Designing a minibinder against a Cys-tRNA deacylase

A methionine sits on a loop of our target, offering a flexible, greasy side chain at a site otherwise rich in lysine and arginine. The protein is a Cys-tRNA(Pro)/Cys-tRNA(Cys) deacylase from Bacillota, and our binder is a helical chain of 73 residues. Every structure and binding change here comes from computation, and none from laboratory measurement.

Target sequence: MAKKFKTNALRMLDKAKIAYSIKEYEYDEDHLDGRHVASQVDMVPEAIFKTLVLHDNHNEYLVCCVPVLEEIDLKKLAKLAGRKNVEMIHQKDLLPVTGYMRGGCSPVGMKKQFPTYMDESILKVDEVAFSAGKRGFQMIVKAQDILTYLNVETGDIIRK

Starting binder: QKFSSEELERAKEEMERYFQKYFKDEIDYEDNWEDLKEFFPTDPREALEIVLAALKFRGVDPKVIERFARLIQ

Modelled complex:
Amino acid sequence: MAKKFKTNALRMLDKAKIAYSIKEYEYDEDHLDGRHVASQVDMVPEAIFKTLVLHDNHNEYLVCCVPVLEEIDLKKLAKLAGRKNVEMIHQKDLLPVTGYMRGGCSPVGMKKQFPTYMDESILKVDEVAFSAGKRGFQMIVKAQDILTYLNVETGDIIRK
Amino acid sequence: QKFSSEELERAKEEMERYFQKYFKDEIDYEDNWEDLKEFFPTDPREALEIVLAALKFRGVDPKVIERFARLIQ
């Protein structure tokens, strides 16, 4: 039988009674970027969000989600979050901080709850795709459900 | 610095031993180990750095951290 697929992200959505669907995509280590994901998931790129982890000048962690083809504006994020400055964590720290491997980082089901911010463009989509918590899998959820569940603060945080 | 074939095999075995010993109780352990094992051939040094960072983050005995770190030069 095929391996059952249930990450902590999906367990948390189940517990919260939030509906989702799963889209599997093919990848390799050279094809984990957002452009590759967008080409394999039948959704417009504006509805596919990547999850980034940052820390502020006090080494407190933040989570930020932006459309997969956009770049985060660190100054805008720092301002929205009320931090002096923020910077991306090193990729090697992603697993120990979040419990997810690179390419599989979901905003749901991390080892610890962190302040979570999302680009305001999420307010313009009905359904949004995030990593399901394992490389090769996207979860598709109603944007409003995720915004409520994670107590997300939205703002303009992408570079234009 | 390149690993010889023998060093690479030893590093993979040590990575597995340490990861299993210290992280088998983690949520998503099986999926994370599968992904880490899949990644290892692509960049063995980075895979070892991920485990080293995880050992440090968990706060295991510094002697364990030092011993593992010797796999990375």

That methionine is Met101. The binder's second helix lies across it and the target's Lys134 and Arg135, the preceding loop meets the target's Thr7, Asn8 and Arg11, and the third helix rests on target residues from Lys92 to Val97. Each round mutates the baseline, meaning the best binder so far, and is judged against it.

1. Glu46, in the binder's third helix, only grazes the target's Gln91 and Lys92. Can you say whether the binder is expected to attach better after Glu46→His? Prediction: No, it attaches far less well, and the baseline stays. The variant has no reliable modelled placement on the target. The faint original contacts do not explain so large a loss.

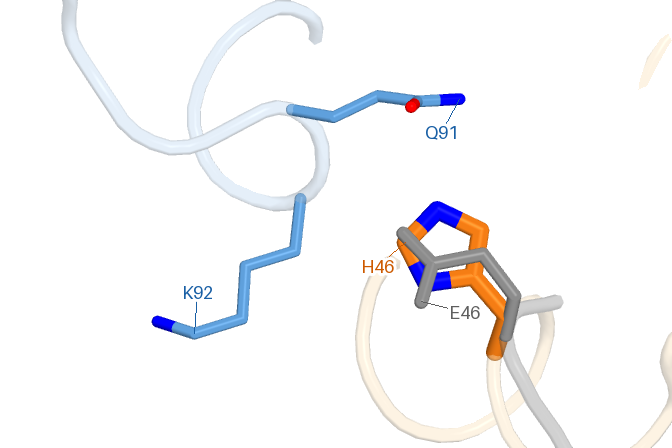
Glu46→His near the target's Gln91 and Lys92, with the old side chain gray, the new one orange and target residues blue. In every panel, a dashed line is a polar contact in that particular model; the text counts only contacts that most of the models share.

2. Ala54, also in the third helix, rests against the target's Pro96. Is Ala54→Thr likely to strengthen binding? Prediction: Yes, likely, and the mutation enters the baseline. Threonine keeps the Pro96 contact, while the binder's Leu36 loses touch with the target's Met101. A slightly larger side chain may fit the proline ring more snugly.

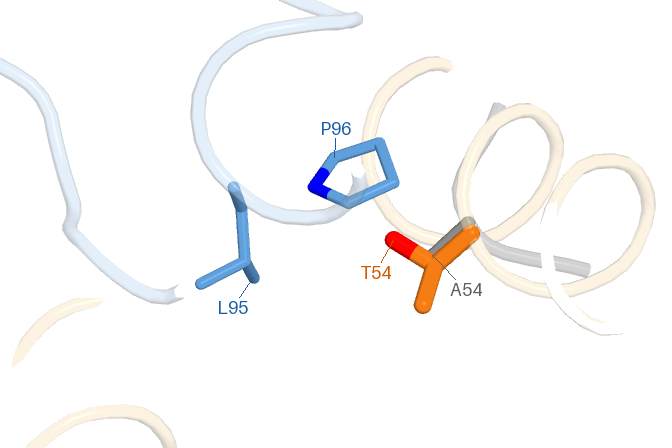
Ala54→Thr beside the target's Leu95 and Pro96.

3. Thr42, in the second helix, lies against the target's Glu29. Is the Thr42→His variant predicted to bind more tightly than the baseline? Prediction: Yes, more tightly, so it becomes the baseline. Histidine touches the same glutamate. Its broad, polar ring may cover an acidic neighbor better, although no new hydrogen bond or salt bridge appears.

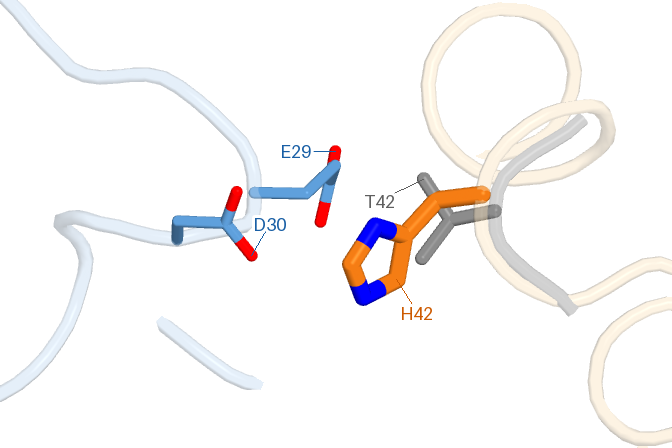
Thr42→His with the target's Glu29 and Asp30.

4. Asp35, in the second helix, presses on the target's Met101 and Arg135, forms salt bridges with Lys134 and Arg135, and hydrogen-bonds to Arg135 through its own backbone. Where does Asp35→Glu land relative to the baseline? Prediction: Below it, so the mutation is dropped. Glutamate keeps the packing and adds a hydrogen bond to the backbone of Arg135, but loses both salt bridges, while the binder's Asp31 gains one with Lys134. The charge is unchanged, so the extra length is the likely problem.

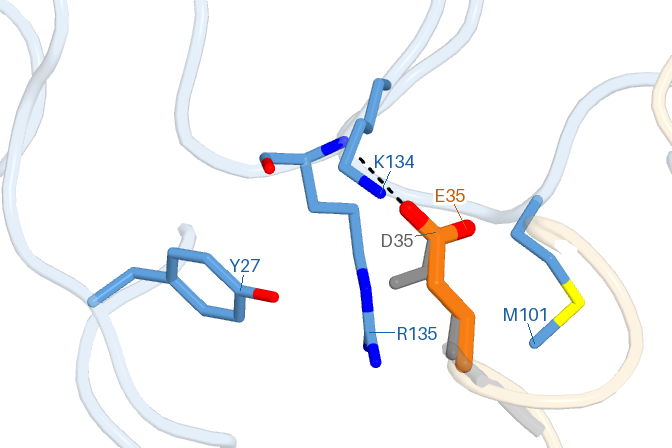
Asp35→Glu among the target's Tyr27, Met101, Lys134 and Arg135.

5. Asp35 still holds its salt bridges, and Phe39, a helical turn away, leans on the target's Glu29. How would Asp35→Ala + Phe39→Leu change the modelled interaction? Prediction: The pair would strengthen it, and both mutations are carried forward. Alanine gives up the salt bridges but keeps the packing and backbone hydrogen bond, and leucine still meets Glu29. Elsewhere on the binder, Asp31 pairs with the target's Lys134, Ile50 reaches Met101, and Glu46 loses a hydrogen bond to the backbone of Lys92. Smaller side chains may let the helix settle closer, but neither mutation can be credited separately.

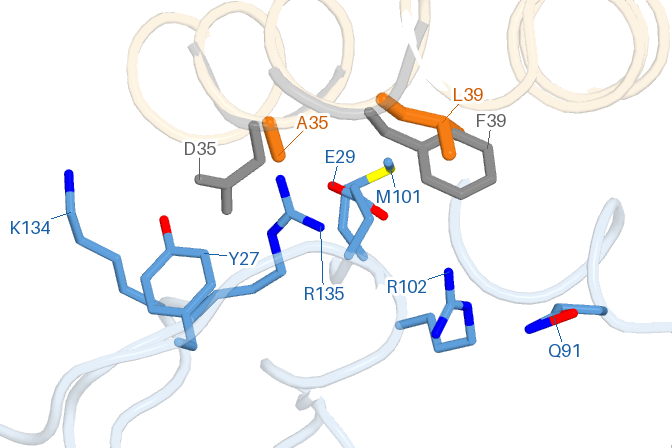
Asp35→Ala + Phe39→Leu facing the target's Glu29, Met101, Lys134 and Arg135.

6. Ala35 now touches the target's Met101 and Arg135, with a backbone hydrogen bond to the latter. Would you expect the binder to attach better after Ala35→Glu? Prediction: No, it attaches much less well, and alanine stays. Glutamate gains a salt bridge and another hydrogen bond with Arg135, yet the binder's Ile50 comes away from Met101. An attractive charge pair apparently cannot pay for the room a longer side chain takes.

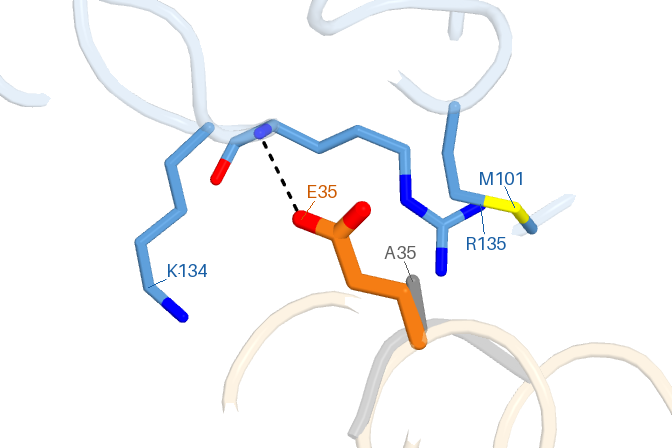
Ala35→Glu beside the target's Met101, Lys134 and Arg135.

7. Arg10, in the binder's first helix, has no lasting contact with the target. Is Arg10→Leu likely to strengthen binding? Prediction: No, it is probably neutral, and the baseline is unchanged. Leucine finds no partner either, which presumably explains why trading a charge for a hydrophobic group matters so little.

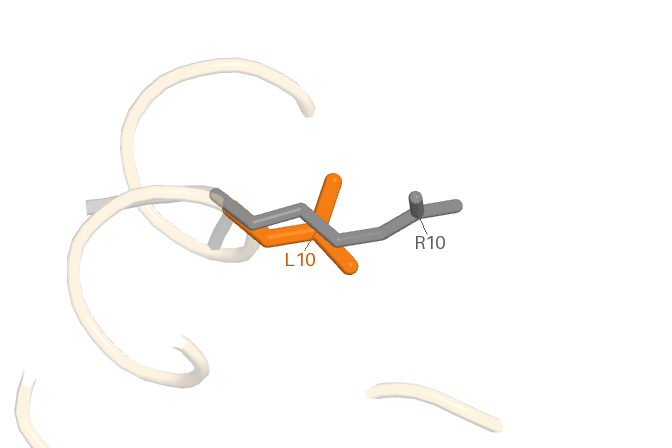
Arg10→Leu, with no target residue close enough to draw.

8. Its neighbor Glu9 also stays clear of the target. Is the Glu9→Lys variant predicted to bind more tightly than the baseline? Prediction: No, about as tightly, so it is not kept. Lysine makes no steady contact, though the binder's Asp28 slips off the target's Thr7. This position seems too remote for a charge reversal to count.

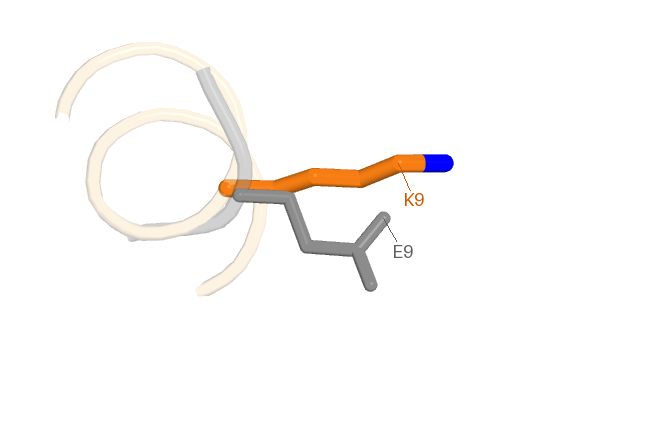
Glu9→Lys, with no target residue nearby to show.

9. Back in the second helix, Ala35 sits against the target's Met101 and Arg135. Where does Ala35→Ile land? Prediction: Far below the baseline, which stands. Isoleucine touches both residues but loses the backbone hydrogen bond, and the binder's Glu38 loses its packing on the target's Tyr27 and its salt bridge with Arg135. The branched side chain probably props the helix away from those partners.

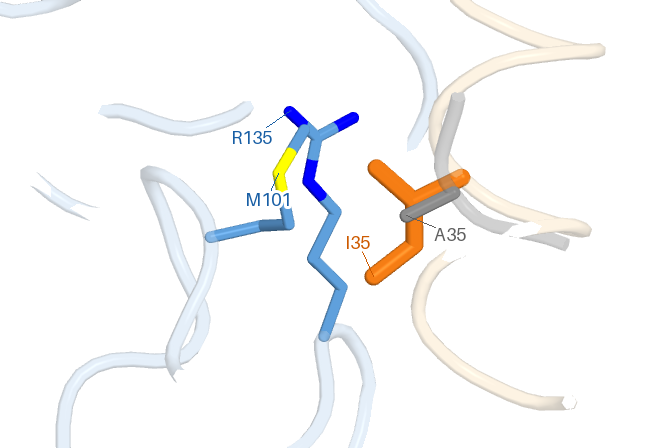
Ala35→Ile against the target's Met101 and Arg135.

10. Ala35 contacts the target's Met101 and Arg135, and His42 contacts its Glu29. How would Ala35→Tyr + His42→Thr change the modelled interaction? Prediction: They would weaken it greatly, and neither is kept. Tyrosine retains the packing without the backbone hydrogen bond, and threonine has no steady partner. The binder's Glu38 parts from the target's Tyr27, and Asp28 from Thr7. Crowding by the ring is plausible, but the pair also undoes the mutation from round 3, so both may contribute.

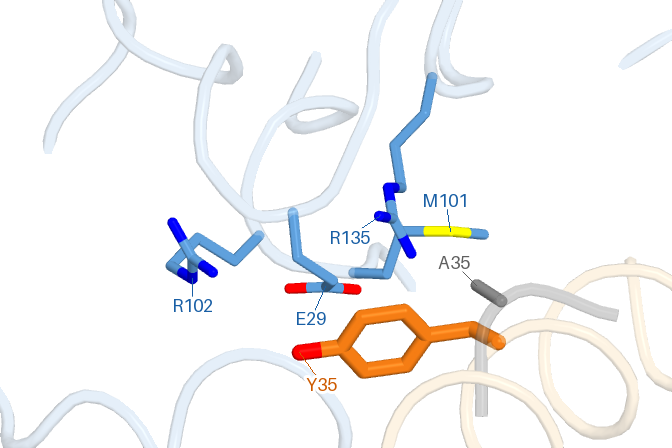
Ala35→Tyr with the target's Glu29, Met101, Arg102 and Arg135.

11. Ile27, in the loop before the binder's second helix, touches the target's Asn8. Can you say whether the binder is expected to attach better after Ile27→Pro? Prediction: Yes, it attaches better, and proline joins the baseline. The contact is still with Asn8, so new partners do not explain the gain. Proline restricts the backbone and may hold the loop in a shape that suits the target.

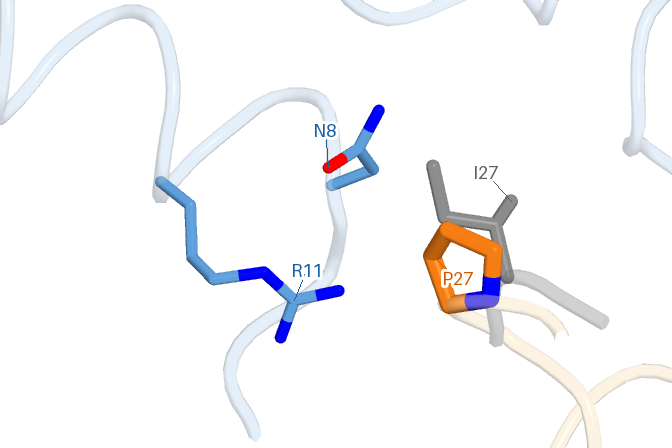
Ile27→Pro near the target's Asn8 and Arg11.

12. In the third helix, Thr54 rests on the target's Pro96, and Phe57 covers Pro96 and Val97. Is Thr54→Ser + Phe57→Lys likely to strengthen binding? Prediction: No, it probably weakens it, and both are discarded. Serine only brushes the target's Leu95 and Pro96, while lysine keeps phenylalanine's partners. Losing a methyl group and placing a charge by a nonpolar patch could each be costly, and this round cannot separate them.

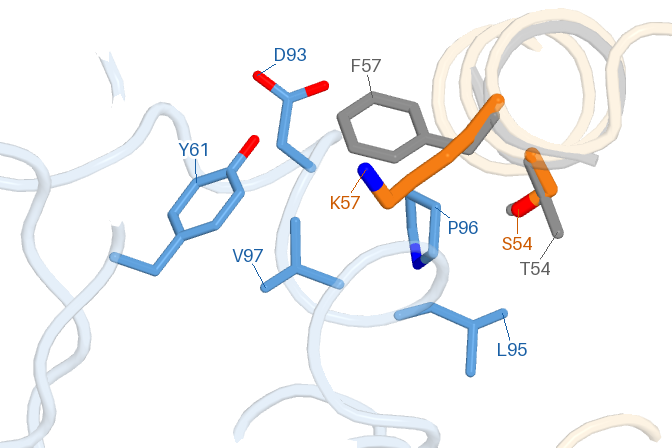
Thr54→Ser + Phe57→Lys around the target's Leu95, Pro96 and Val97.

13. The binder's Glu46 now just skims the target's Gln91. Is the Glu46→Asp variant predicted to bind more tightly than the baseline? Prediction: No, less tightly, so glutamate remains. Aspartate forms a salt bridge with the target's Arg102, which leaves the loss unexplained by contacts. One possibility is that aspartate supports a helix less well than glutamate does.

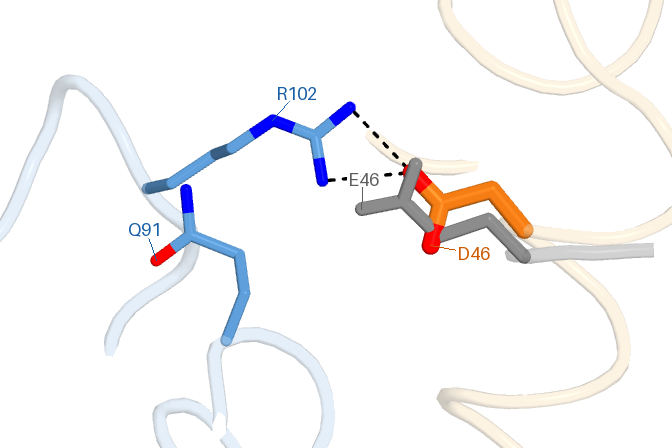
Glu46→Asp with the target's Gln91 and Arg102.

14. Ala35 still nestles against the target's Met101 and Arg135. Where does Ala35→Leu land? Prediction: Far below the baseline, and it is set aside. Leucine meets the same residues, but the binder's Asn32 loses Met101 and its Glu38 loses the salt bridge with Arg135. Leucine is comfortable in helices and beside methionine, so bulk is the likelier cause, as with glutamate and isoleucine.

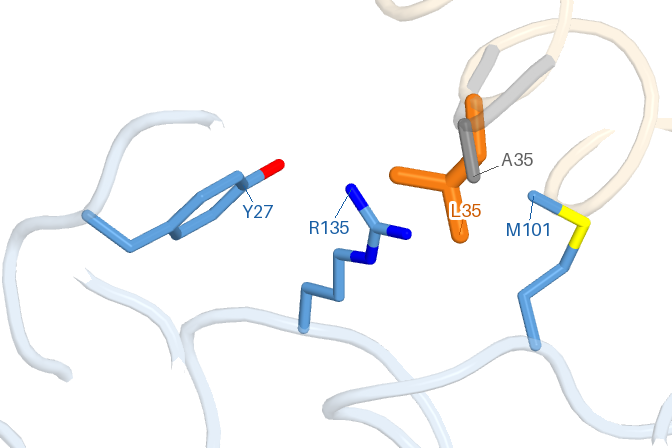
Ala35→Leu among the target's Tyr27, Met101 and Arg135.

15. Glu46 has only its glancing contact with the target's Gln91. How would Glu46→Lys change the modelled interaction? Prediction: It likely wouldn't change it, and the baseline holds. Lysine lies against Gln91 and hydrogen-bonds to it, without a clear benefit. Negative charge thus seems unnecessary here. Glutamate and lysine are both long and helix-friendly, which may distinguish them from histidine and aspartate.

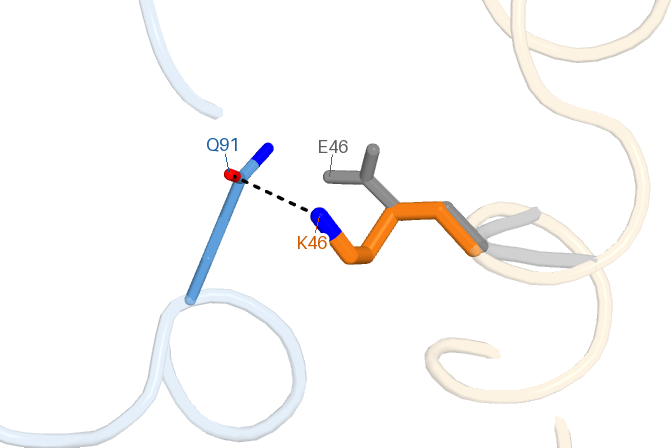
Glu46→Lys beside the target's Gln91.

16. The binder's loop residue Asp28 touches the target's Thr7, hydrogen-bonds to the backbone of Asn8 and forms a salt bridge with Arg11, while Thr54 rests on Pro96. Would you expect better attachment after Asp28→Leu + Thr54→Val? Prediction: No, it is far poorer, and neither mutation survives. Leucine trades those partners for the target's Gly99 and Tyr100, and valine touches Leu95 and Pro96. The binder's Glu26 also loses its salt bridge with Lys111, and its Glu49 leaves Lys92. Removing the loop's polar anchor is the natural suspect, though valine is not tested alone.

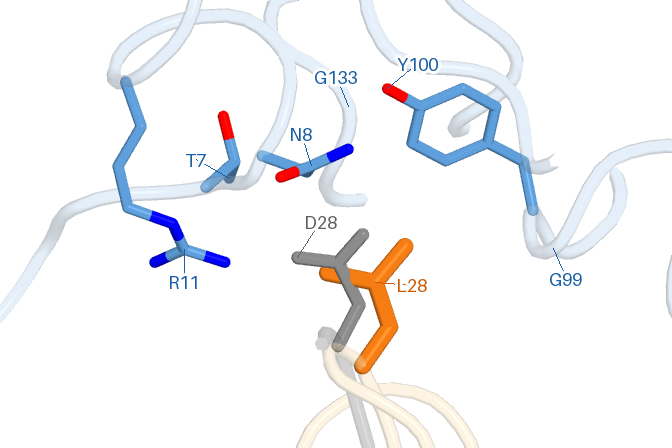
Asp28→Leu near the target's Thr7, Asn8, Arg11, Gly99 and Tyr100.

17. The binder's Phe57 lies over the target's Pro96 and Val97. Is Phe57→Met likely to strengthen binding? Prediction: No, it is probably neutral, so phenylalanine stays. Methionine covers the same residues, suggesting that a sizeable nonpolar side chain is enough and an aromatic ring is optional.

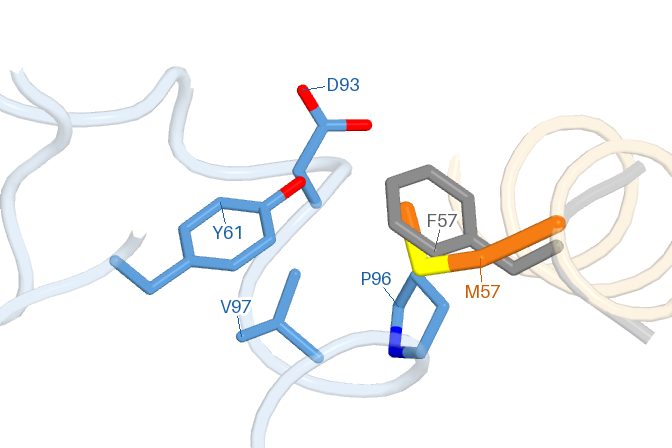
Phe57→Met with the target's Tyr61, Asp93, Pro96 and Val97.

18. Leu36, in the second helix, is in contact with the target's Met101 in the current baseline. Is the Leu36→Asp variant predicted to bind more tightly? Prediction: No, far less tightly, and leucine is retained. No dependable bound arrangement emerges. A carboxylate pressed against methionine would shed water without gaining a charged partner, and it might also unsettle the binder's helix.

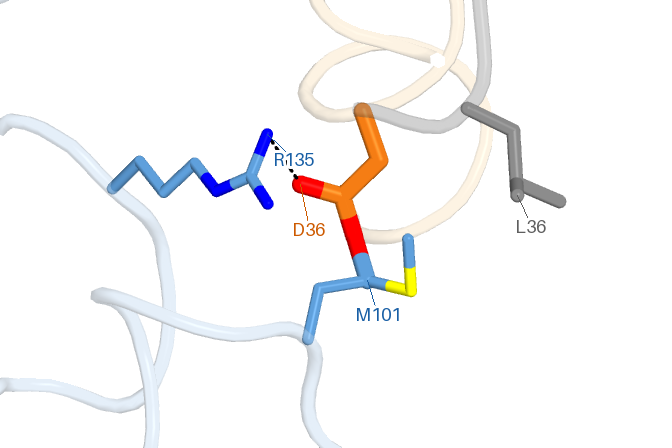
Leu36→Asp near the target's Met101 and Arg135.

The best design overall is the baseline from round 11, carrying Ile27→Pro + Asp35→Ala + Phe39→Leu + Thr42→His + Ala54→Thr. It is predicted to bind far better than the starting binder, with a confidently modelled interface.

Final binder: QKFSSEELERAKEEMERYFQKYFKDEPDYEDNWEALKELFPHDPREALEIVLATLKFRGVDPKVIERFARLIQ

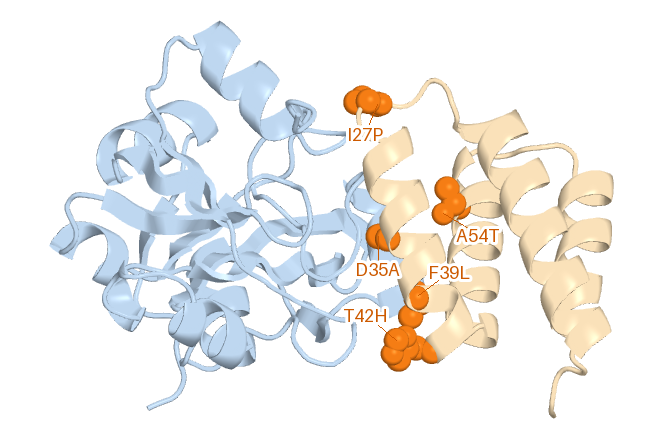
The final complex, with the target pale blue, the binder pale orange and side chains that differ from the start as orange spheres.

What does this target want from a binder? The predictions favor close, largely nonpolar packing around its Met101, with alanine at binder position 35 and Leu36 and Ile50 alongside. Over the target's Pro96 and Val97 they favor threonine at 54 and phenylalanine or methionine at 57. Histidine at 42 suits the target's Glu29, and proline at 27 suits the loop by its Asn8. Leucine at 39 is supported only in combination with alanine at 35.

Around that center, the favored design keeps acidic side chains facing the target's basic ones: Glu26 with Lys111, Asp28 with Arg11, Asp31 and Glu34 with Lys134, and Glu38 with Arg135. The predictions argue against long or bulky residues at 35, aspartate at 36, and histidine or aspartate at 46, and more tentatively against leucine at 28 or lysine at 57. Positions 9 and 10 appear to offer little, and a new salt bridge does not by itself bring stronger predicted binding.